Mutations in a minibinder designed against a Dasania nucleotidyltransferase family protein

The starting design was an 83-residue minibinder that set two helices against a nucleotidyltransferase family protein from Dasania. All structures and binding effects described here were predicted by computation, not observed in experiments.

Target: MATNIAAIILAAGQSTRMGAQNKLLLPLDHAPLIMRVVNAAAQAQLQTIIVVTGHEADAVAQATQGLAVRCVHNPDFASGMASSLRCGLQTLVGNNHAFDGAIILLGDMPLISGTDITKLLTAFNSHDQIVAPYYQGRRGNPVLWGRDYFAEIEQLSGDSGAKVLLSRHAHNIIKVPVDHSGIFADIDSPEAYAELTL

Starting design: MKHHPYSRAEYKALVSAYADLLEDAEMAKYELKLAVKAAGGEEGSPAARRLNRLLTRIAKFGKRQYRYYRRELDDYDRDHGLQ

The two are predicted to dock like this:
């Protein structure tokens, strides 16, 4: 049987350092930063790619225009990451097609490659599994969640994300070694962006 | 040991300021591109082209200054046994 995994790209947040500026639209190599994450999911040949938007949703949707992605706006994006994750998952459970899992990508992590994603997909064997990348003994993003965890994810609140669930289920995490620190690198400040342009 | 005319806090402030300048200039260039596209045919406007050239110069300056002060801060930390 074919394993059916959807990508959920979280693109609803905003940086608070310089106000309401949408860092996902910052140019990187002649394209908006978010496009690195979208292209990585496409390179891994995921057929269902959901982009959850919030802040400046129209601009983010326009940046992905012409790609085979589905943009879904989370009107509750200001309440935290958990609401955006719920919004993305609800698009998967709201159709007649069953998914075995979902890989959660952060829109502000442009150093994740299609090869990284493919390694996680290859390690996934059952909808009761969690698959995460490790570098030098440290867990990073993205995380692939089997569908058995969807209900627990939907019960999350606030901005903590799924960290609590990863701790709770640490014994069930399939560890995938990667060879770079990009699995830790979110772009959350002007300095982080400047480093990418060097 | 290299002479350091600034405190660590002052070096950090300079690094931050030029990172901010770079980010602001790059975002303004993107917003200008969107505004020209929305206007449906003002891509040839001399004013829009002049503004884009100015923002490009500001971005390059911010990037150069960020690189310089990032290096100066790293040198400061090494000379003072900080990591």
């Amino acid at each position: 049987m074919a394993t059916n995994i959807a990508a959920i790209i979280l693109a609803a947040g905003q940086s608070t350092r310089m106000g309401a500026q949408n860092k996902l639209l910052l140019p990187l190599d002649h394209a908006p930063l978010i496009m690195r994450v979208v292209n990585a999911a496409a390179q891994a040949q995921l057929q269902t790619i959901i982009v959850v938007t919030g802040h400046e949703a129209d601009a983010v949707a326009q940046a992905t225009q012409g790609l085979a992605v589905r943009c879904v706006h989370n009107p509750d994006f200001a309440s935290g990451m958990a609401s955006s994750l719920r919004c993305g998952l609800q698009t998967l459970v709201g159709n007649n097609h069953a998914f075995d899992g979902a890989i959660i990508l952060l829109g502000d992590m442009p150093l994740i490659s299609g090869t990284d994603i493919t390694k996680l997909l290859t390690a996934f064997n059952s909808h009761d599994q969690i698959v995460a990348p490790y570098y030098q003994g440290r867990r990073g993003n993205p995380v692939l969640w089997g569908r058995d965890y969807f209900a627990e994810i939907e019960q999350l609140s606030g901005d903590s994300g799924a960290k609590v669930l990863l701790s709770r289920h640490a014994h069930n995490i399939i560890k995938v070694p990667v060879d770079h620190s990009g699995i830790f690198a979110d772009i959350d400040s002007p300095e982080a962006y400047a480093e990418l342009t060097l | 040991m290299k002479h350091h005319p600034y405190s660590r806090a002052e070096y950090k402030a300079l690094v931050s300021a030029y990172a901010d300048l770079l980010e602001d200039a790059e975002m303004a260039k993107y917003e200008l591109k969107l505004a020209v596209k929305a206007a449906g045919g003002e891509e040839g406007s001399p004013a829009a082209r002049r503004l884009n050239r100015l923002l490009t110069r500001i971005a390059k300056f911010g990037k150069r200054q960020y690189r310089y002060y990032r290096r100066e801060l790293d040198d400061y930390d090494r000379d003072h046994g900080l990591q």

On the binder's first helix, Ala19, Leu22, Glu23 and Glu26 lay along the target helix bearing Pro190, Glu191, Tyr193, Ala194 and Thr197. Glu23, Glu26, Met27 and Tyr30 covered a neighbouring target patch around Leu25, Leu26 and Pro27. Binder Ser16 hydrogen-bonded to target Glu191, and binder Asp20 formed a salt bridge with target Arg17. From the second helix, Lys63, Tyr66 and Arg67 reached target Leu198. Each mutant altered the binder and was compared with the working design, the best found up to that point.

In complex with the target, mutant 1 (p.Glu23Arg, p.Glu26Gln) was predicted to have greatly reduced affinity. Binder Glu23 had rested against target Leu26 and Pro190, and Glu26 against target Pro27 and Tyr193. The mutant could not be placed reliably. A long, positively charged arginine may have suited this largely nonpolar surface poorly, but the two mutations were not separated.

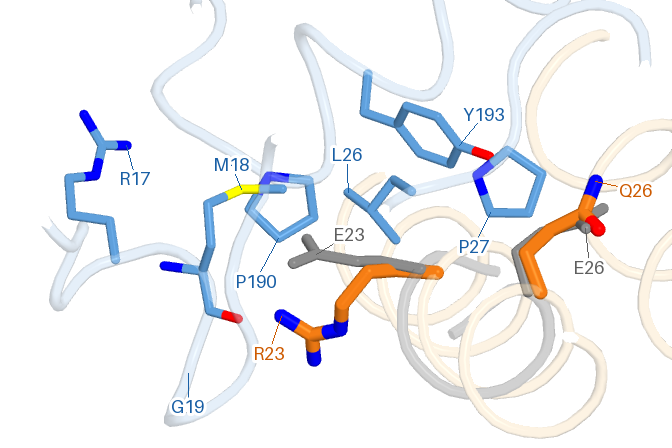
Mutations p.Glu23Arg and p.Glu26Gln near target Leu26, Pro27, Pro190 and Tyr193, with old side chains gray, new ones orange and target residues blue. Only one of the repeated predictions is pictured each time, with dashes for its possible hydrogen bonds; the text counts only contacts that most of the models share.

When p.Pro5Arg and p.Lys33Tyr were introduced in mutant 2, predicted affinity rose. Neither position, one in a loop and the other in the first helix, touched the target consistently before or after, so the contacts did not explain the gain. Both mutations entered the working design.

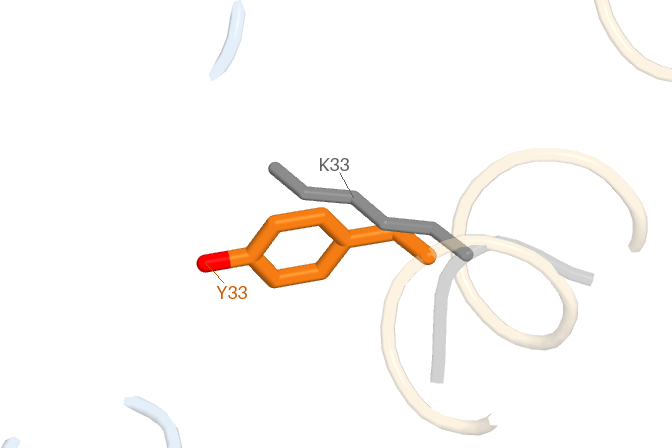
Mutation p.Lys33Tyr, with no target residue close enough to be drawn.

Mutant 3 carried p.Asp20Phe and p.Met27Leu, and its computed affinity was neither appreciably raised nor lowered. Binder Phe20 leaned on target Pro190, which the aspartate had only grazed in the working design. Leu27 kept the methionine's contact with target Leu26 but exchanged Leu25 for Gln21. The added nonpolar surface brought no evident net benefit, and neither mutation was kept.

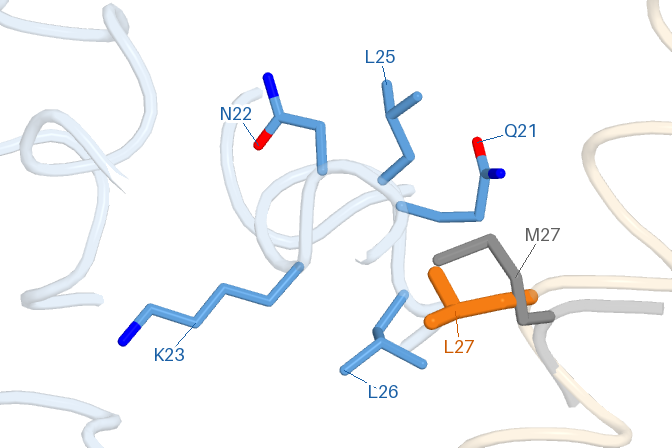
Mutation p.Met27Leu beside target Gln21, Leu25 and Leu26.

For mutant 4 (p.Leu34Ile, p.Arg70Gln), the predicted binding outlook was strongly negative. Binder Leu34 and Arg70 had merely brushed target Gln62 and Glu195, respectively, yet no dependable binding mode remained. Such marginal contacts did not account for so large a loss.

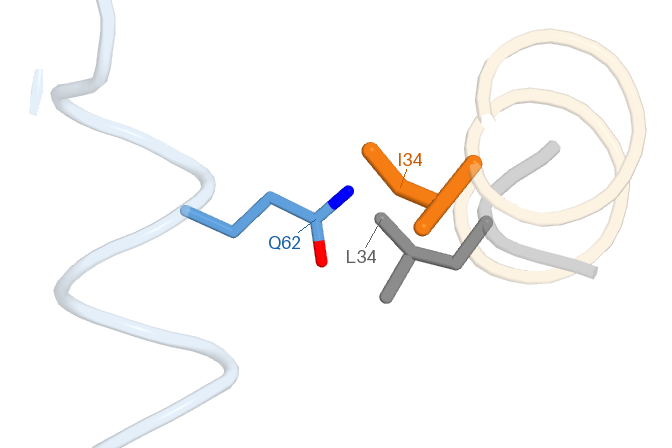
Mutation p.Leu34Ile near target Gln62.

Mutant 5, containing p.Ala19Tyr and p.Tyr66Asn, was modelled as binding far more loosely, and its placement was uncertain. Binder Ala19 had sat against target Pro190 and Glu191, where tyrosine may have been too bulky. Binder Tyr66 had covered target Ala194, Glu195 and Leu198 and hydrogen-bonded to Glu195, a span that the short asparagine probably could not match.

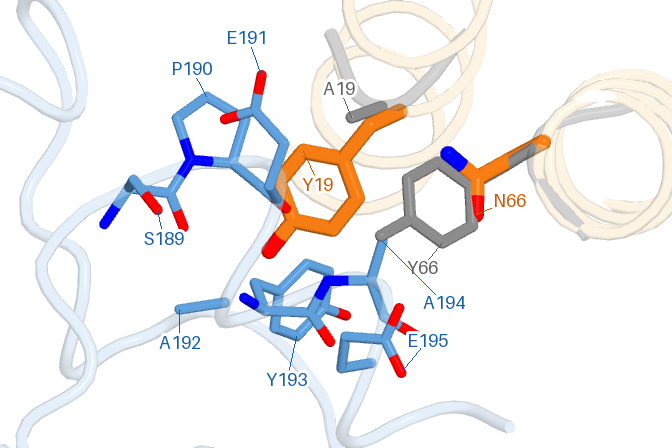
Mutations p.Ala19Tyr and p.Tyr66Asn laid onto the earlier design's pose, near target Pro190, Glu191, Ala194 and Glu195.

In mutant 6, p.Leu22Ile and p.Glu26Met were together predicted to enhance affinity. Binder Ile22 met target Ala194 and Thr197 more lightly than leucine had, while Met26 took over the glutamate's contacts with target Pro27 and Tyr193. A flexible, uncharged side chain plausibly suited those two rings better than a carboxylate, which is costly to remove from water. Both mutations were carried forward.

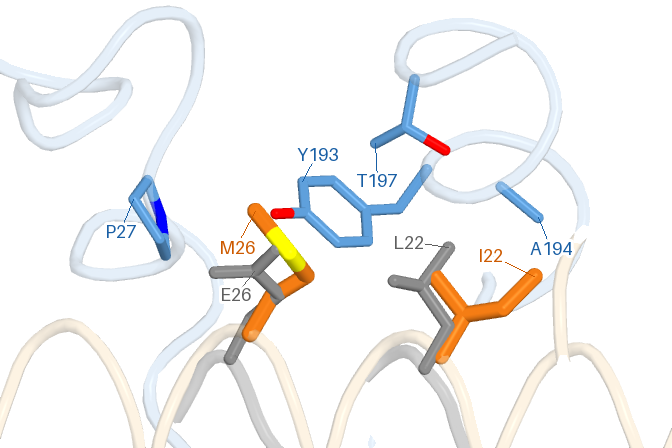
Mutations p.Glu26Met and p.Leu22Ile beside target Pro27, Tyr193, Ala194 and Thr197.

With p.Lys63Pro and p.Arg70Phe in mutant 7, predicted affinity fell steeply. Binder Lys63 had lain against target Leu198, and Arg70 had skimmed target Glu195. No trustworthy complex emerged. Proline lacks the backbone hydrogen-bond donor that a helix needs and may have distorted the second helix, although the phenylalanine could also have contributed.

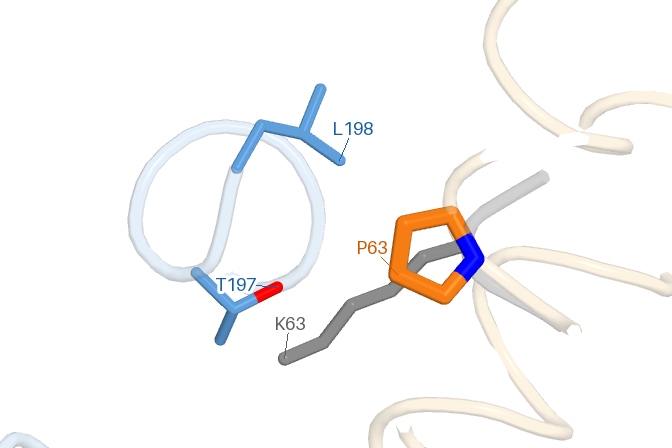
Mutation p.Lys63Pro laid onto the earlier design's pose, near target Thr197 and Leu198.

Mutant 8 combined p.Ala19Ile with p.Glu23Ile, and its computed affinity was raised. Binder Ile19 kept the alanine's contacts with target Pro190 and Glu191 and also reached Ala194. Ile23 lay against target Tyr193, whereas the glutamate had touched Leu26. Binder Met26 shifted from target Pro27 and Tyr193 to Leu198. The isoleucines, one helical turn apart, probably offered the target a more continuous nonpolar face, and both were retained.

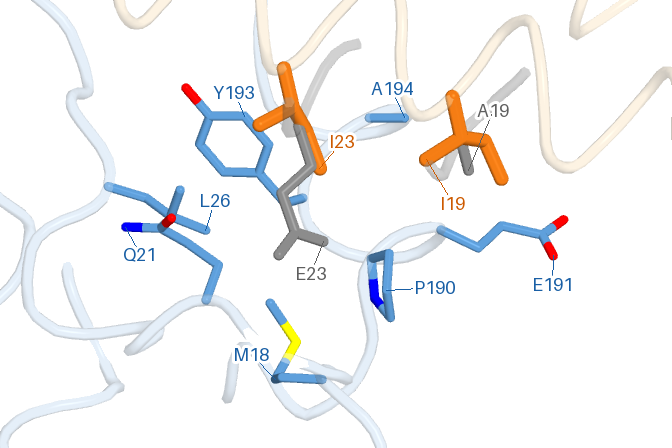
Mutations p.Ala19Ile and p.Glu23Ile near target Leu26, Pro190, Glu191, Tyr193 and Ala194.

The predicted outlook for mutant 9 (p.Met27Phe, p.Arg67Glu) was negative. Binder Phe27 added target Gln21 and Leu25 to the methionine's contacts with Leu26 and Pro27, while position 67 had no lasting contact in either form. However, binder Ile19 lost target Ala194, Met26 lost Leu198, and Tyr66 lost a hydrogen bond to Glu191. The ring may have nudged the binder aside, or the new glutamate may have been repelled by the acidic target helix.

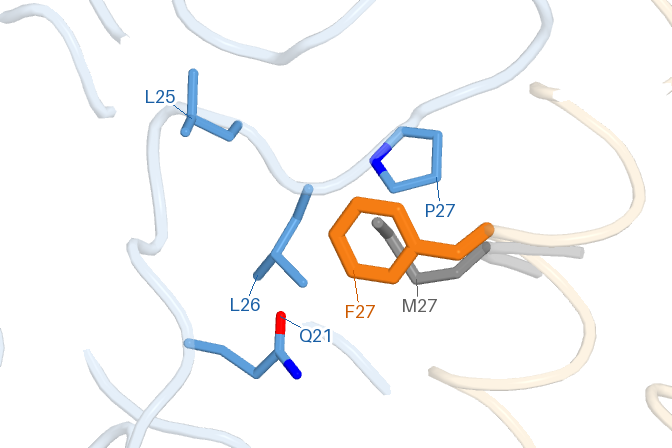
Mutation p.Met27Phe beside target Gln21, Leu25, Leu26 and Pro27.

Mutant 10, containing p.Ala59Ile and p.Arg67Tyr, was expected to bind much more loosely. Binder Ala59 had only just reached target Leu198, and Arg67 had no persistent partner. The mutant had no well-defined position on the target. Added bulk on the second helix may have interfered, but the earlier contacts offered little explanation.

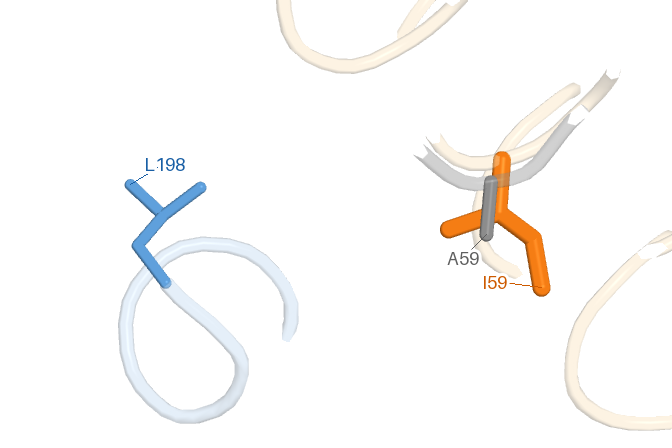
Mutation p.Ala59Ile near target Leu198.

In mutant 11, p.Ile22Phe and p.Lys63Tyr were jointly affinity-enhancing in the prediction. Binder Ile22 had made only glancing contact with target Ala194 and Thr197, whereas Phe22 spread across Pro190, Tyr193, Ala194 and Leu198. Tyr63 gave up the lysine's hydrogen bonds to the target backbone at Ala194, Glu195 and Thr197, and instead covered Pro190, Glu191, Ala194 and Leu198. Binder Ile19 moved toward target Met18, and Asp20 hydrogen-bonded to the backbone of target Ala20. The two rings, one from each helix, probably buried the exposed face of the target helix more fully. This became the working design.

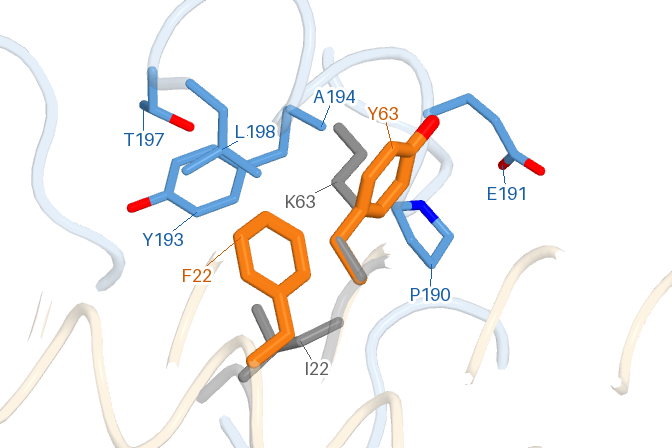
Mutations p.Lys63Tyr and p.Ile22Phe, with the old binder laid onto the new pose, against target Pro190, Glu191, Tyr193, Ala194 and Leu198.

When p.Ile23Lys and p.Tyr33Met were introduced in mutant 12, predicted affinity fell. Binder Ile23 had nestled among target Gln21, Leu26 and Tyr193. Lysine kept only Leu26 of these, and hydrogen-bonded to the backbone of target Met18. Met33 preserved a contact with target His30 that Tyr33 had by then acquired, but binder Phe22 lost target Pro190. The new hydrogen bond apparently did not compensate for the lost packing.

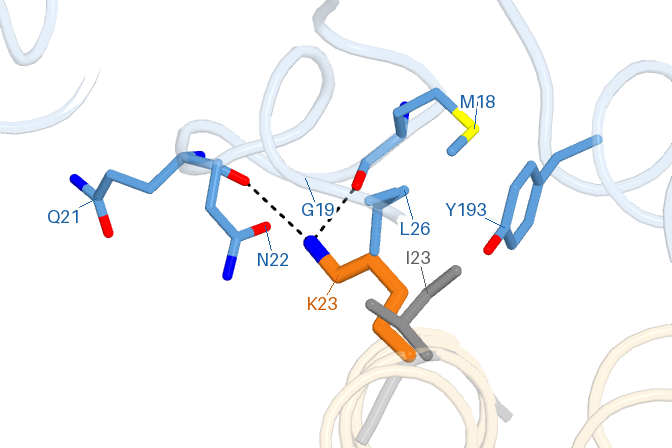
Mutation p.Ile23Lys near target Met18, Gln21, Leu26 and Tyr193.

Mutant 13 carried p.Phe22Ser and p.Tyr63Phe, and its computed affinity was sharply lowered. Binder Phe63 touched the same target residues as the tyrosine, but Ser22 retained only a faint contact with target Leu198. Binder Ile23 and Met26 also lost target Tyr193. Removal of the central ring at position 22 was the likelier cause, though it was not tested alone.

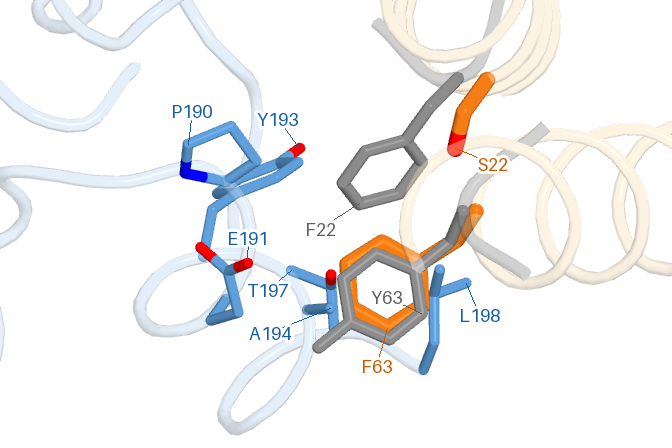
Mutations p.Tyr63Phe and p.Phe22Ser beside target Pro190, Tyr193, Ala194 and Leu198.

For mutant 14 (p.Phe22Tyr, p.Tyr33Gly), the modelled binding outlook was strongly negative. Binder Tyr22 hydrogen-bonded to the backbone of target Ala194 and still met Tyr193 and Leu198, but lost Pro190. Gly33 no longer reached target His30. The hydroxyl may have displaced the ring, and glycine may have loosened the first helix.

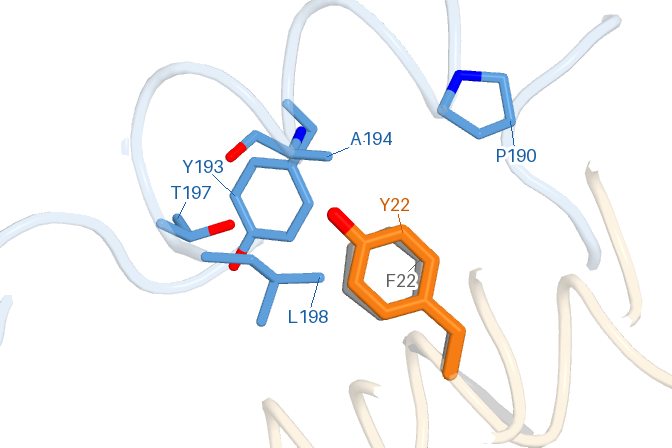
Mutation p.Phe22Tyr beside target Pro190, Tyr193, Ala194 and Leu198.

Mutant 15, containing p.Lys12Glu and p.Ile19Thr, was predicted to bind with about the same tightness. Binder position 12 stayed clear of the target. Thr19, branched like isoleucine but smaller and more polar, kept target Met18 and lost Pro190, while binder Asp24 gained a hydrogen bond to target Gln21. Position 19 thus seemed to tolerate some polarity. The working design was unchanged.

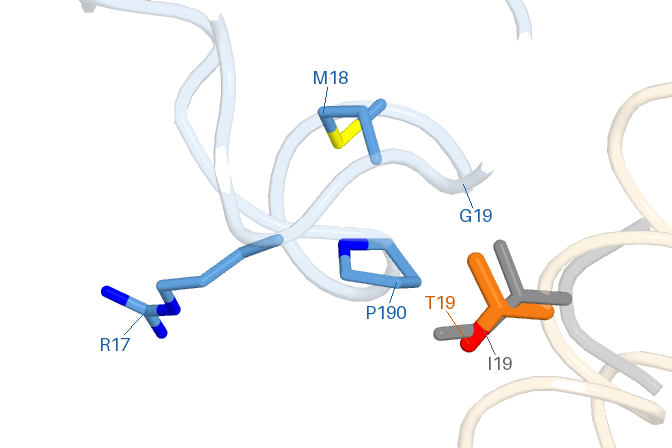
Mutation p.Ile19Thr near target Met18 and Pro190.

In mutant 16, p.Ile19Phe with p.Asp20Asn was predicted to reduce affinity. Binder Phe19 touched target Met18 and Pro190 as isoleucine had, but binder Phe22 and Tyr63 both lost Pro190, suggesting that the larger ring crowded them away. Asn20 also lacked the aspartate's hydrogen bond to the backbone of target Ala20.

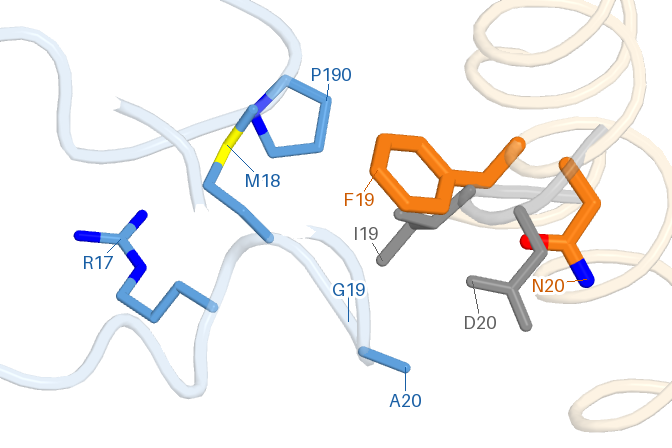
Mutations p.Ile19Phe and p.Asp20Asn near target Met18, Ala20 and Pro190.

With p.Met26Gln and p.Tyr33Arg in mutant 17, predicted affinity dropped greatly. Binder Met26 had lain against target Tyr193 and Thr197. Gln26 traded Thr197 for Pro27 and hydrogen-bonded to Tyr193, while Arg33 added hydrogen bonds to target His30. Binder Tyr30, Lys60 and Arg67 lost target Ala31, Leu198 and Glu191, respectively. The new polar bonds may not have repaid the cost of shedding water and the lost packing.

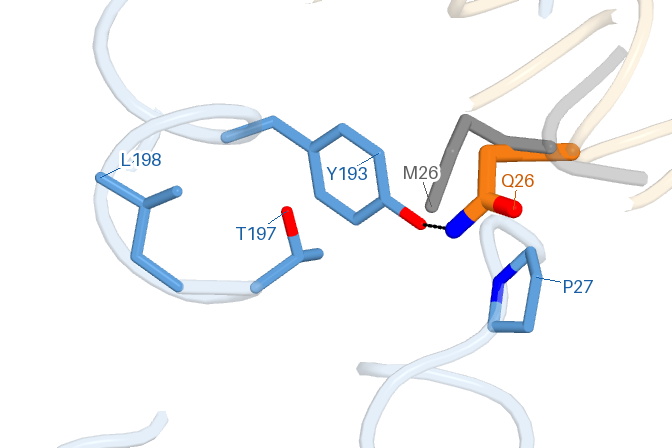
Mutation p.Met26Gln beside target Pro27, Tyr193 and Thr197.

The best design overall was mutant 11, which was predicted to bind far better than the starting design, through a confidently modelled interface. It differed from the start by p.Pro5Arg, p.Ala19Ile, p.Leu22Phe, p.Glu23Ile, p.Glu26Met, p.Lys33Tyr and p.Lys63Tyr.

Final design: MKHHRYSRAEYKALVSAYIDLFIDAMMAKYELYLAVKAAGGEEGSPAARRLNRLLTRIAKFGYRQYRYYRRELDDYDRDHGLQ

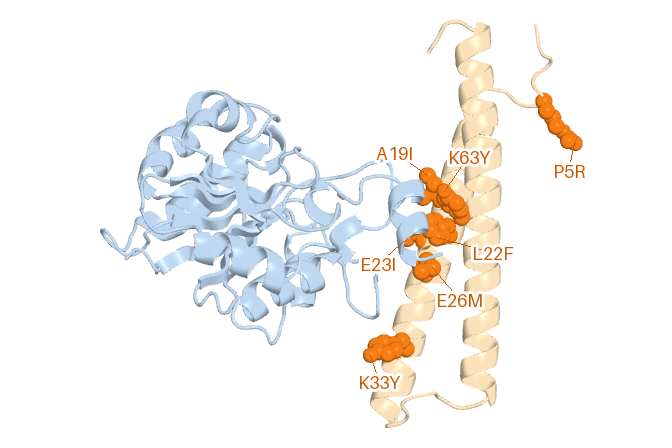
The final complex, with the target pale blue, the binder pale orange and side chains that differ from the start as orange spheres.

Because mutations came in pairs, preferences at single positions remained inferences. The predictions favored nonpolar coverage of the target helix from Pro190 to Thr197 and the adjoining Leu198, centred on phenylalanine at binder position 22 and tyrosine at 63. Around these, they favored a compact branched residue at 19, isoleucine at 23 against target Leu26 and Tyr193, and methionine at 26. Binder Met27, Tyr30 and Tyr33 covered the target loop from Leu26 to Pro32, while Asp20 and Tyr66 supplied hydrogen bonds to target Ala20 and Glu191.

The predictions disfavored mutants with an aromatic ring at binder position 19, serine or tyrosine at 22, a positive charge at 23, glutamine at 26, proline at 63 or asparagine at 66. Mutants altering Tyr33, Arg67 or Arg70 also fared poorly, for less clear reasons. Overall, the predictions favored well-fitted nonpolar side chains on this target over extra hydrogen bonds gained at the expense of packing.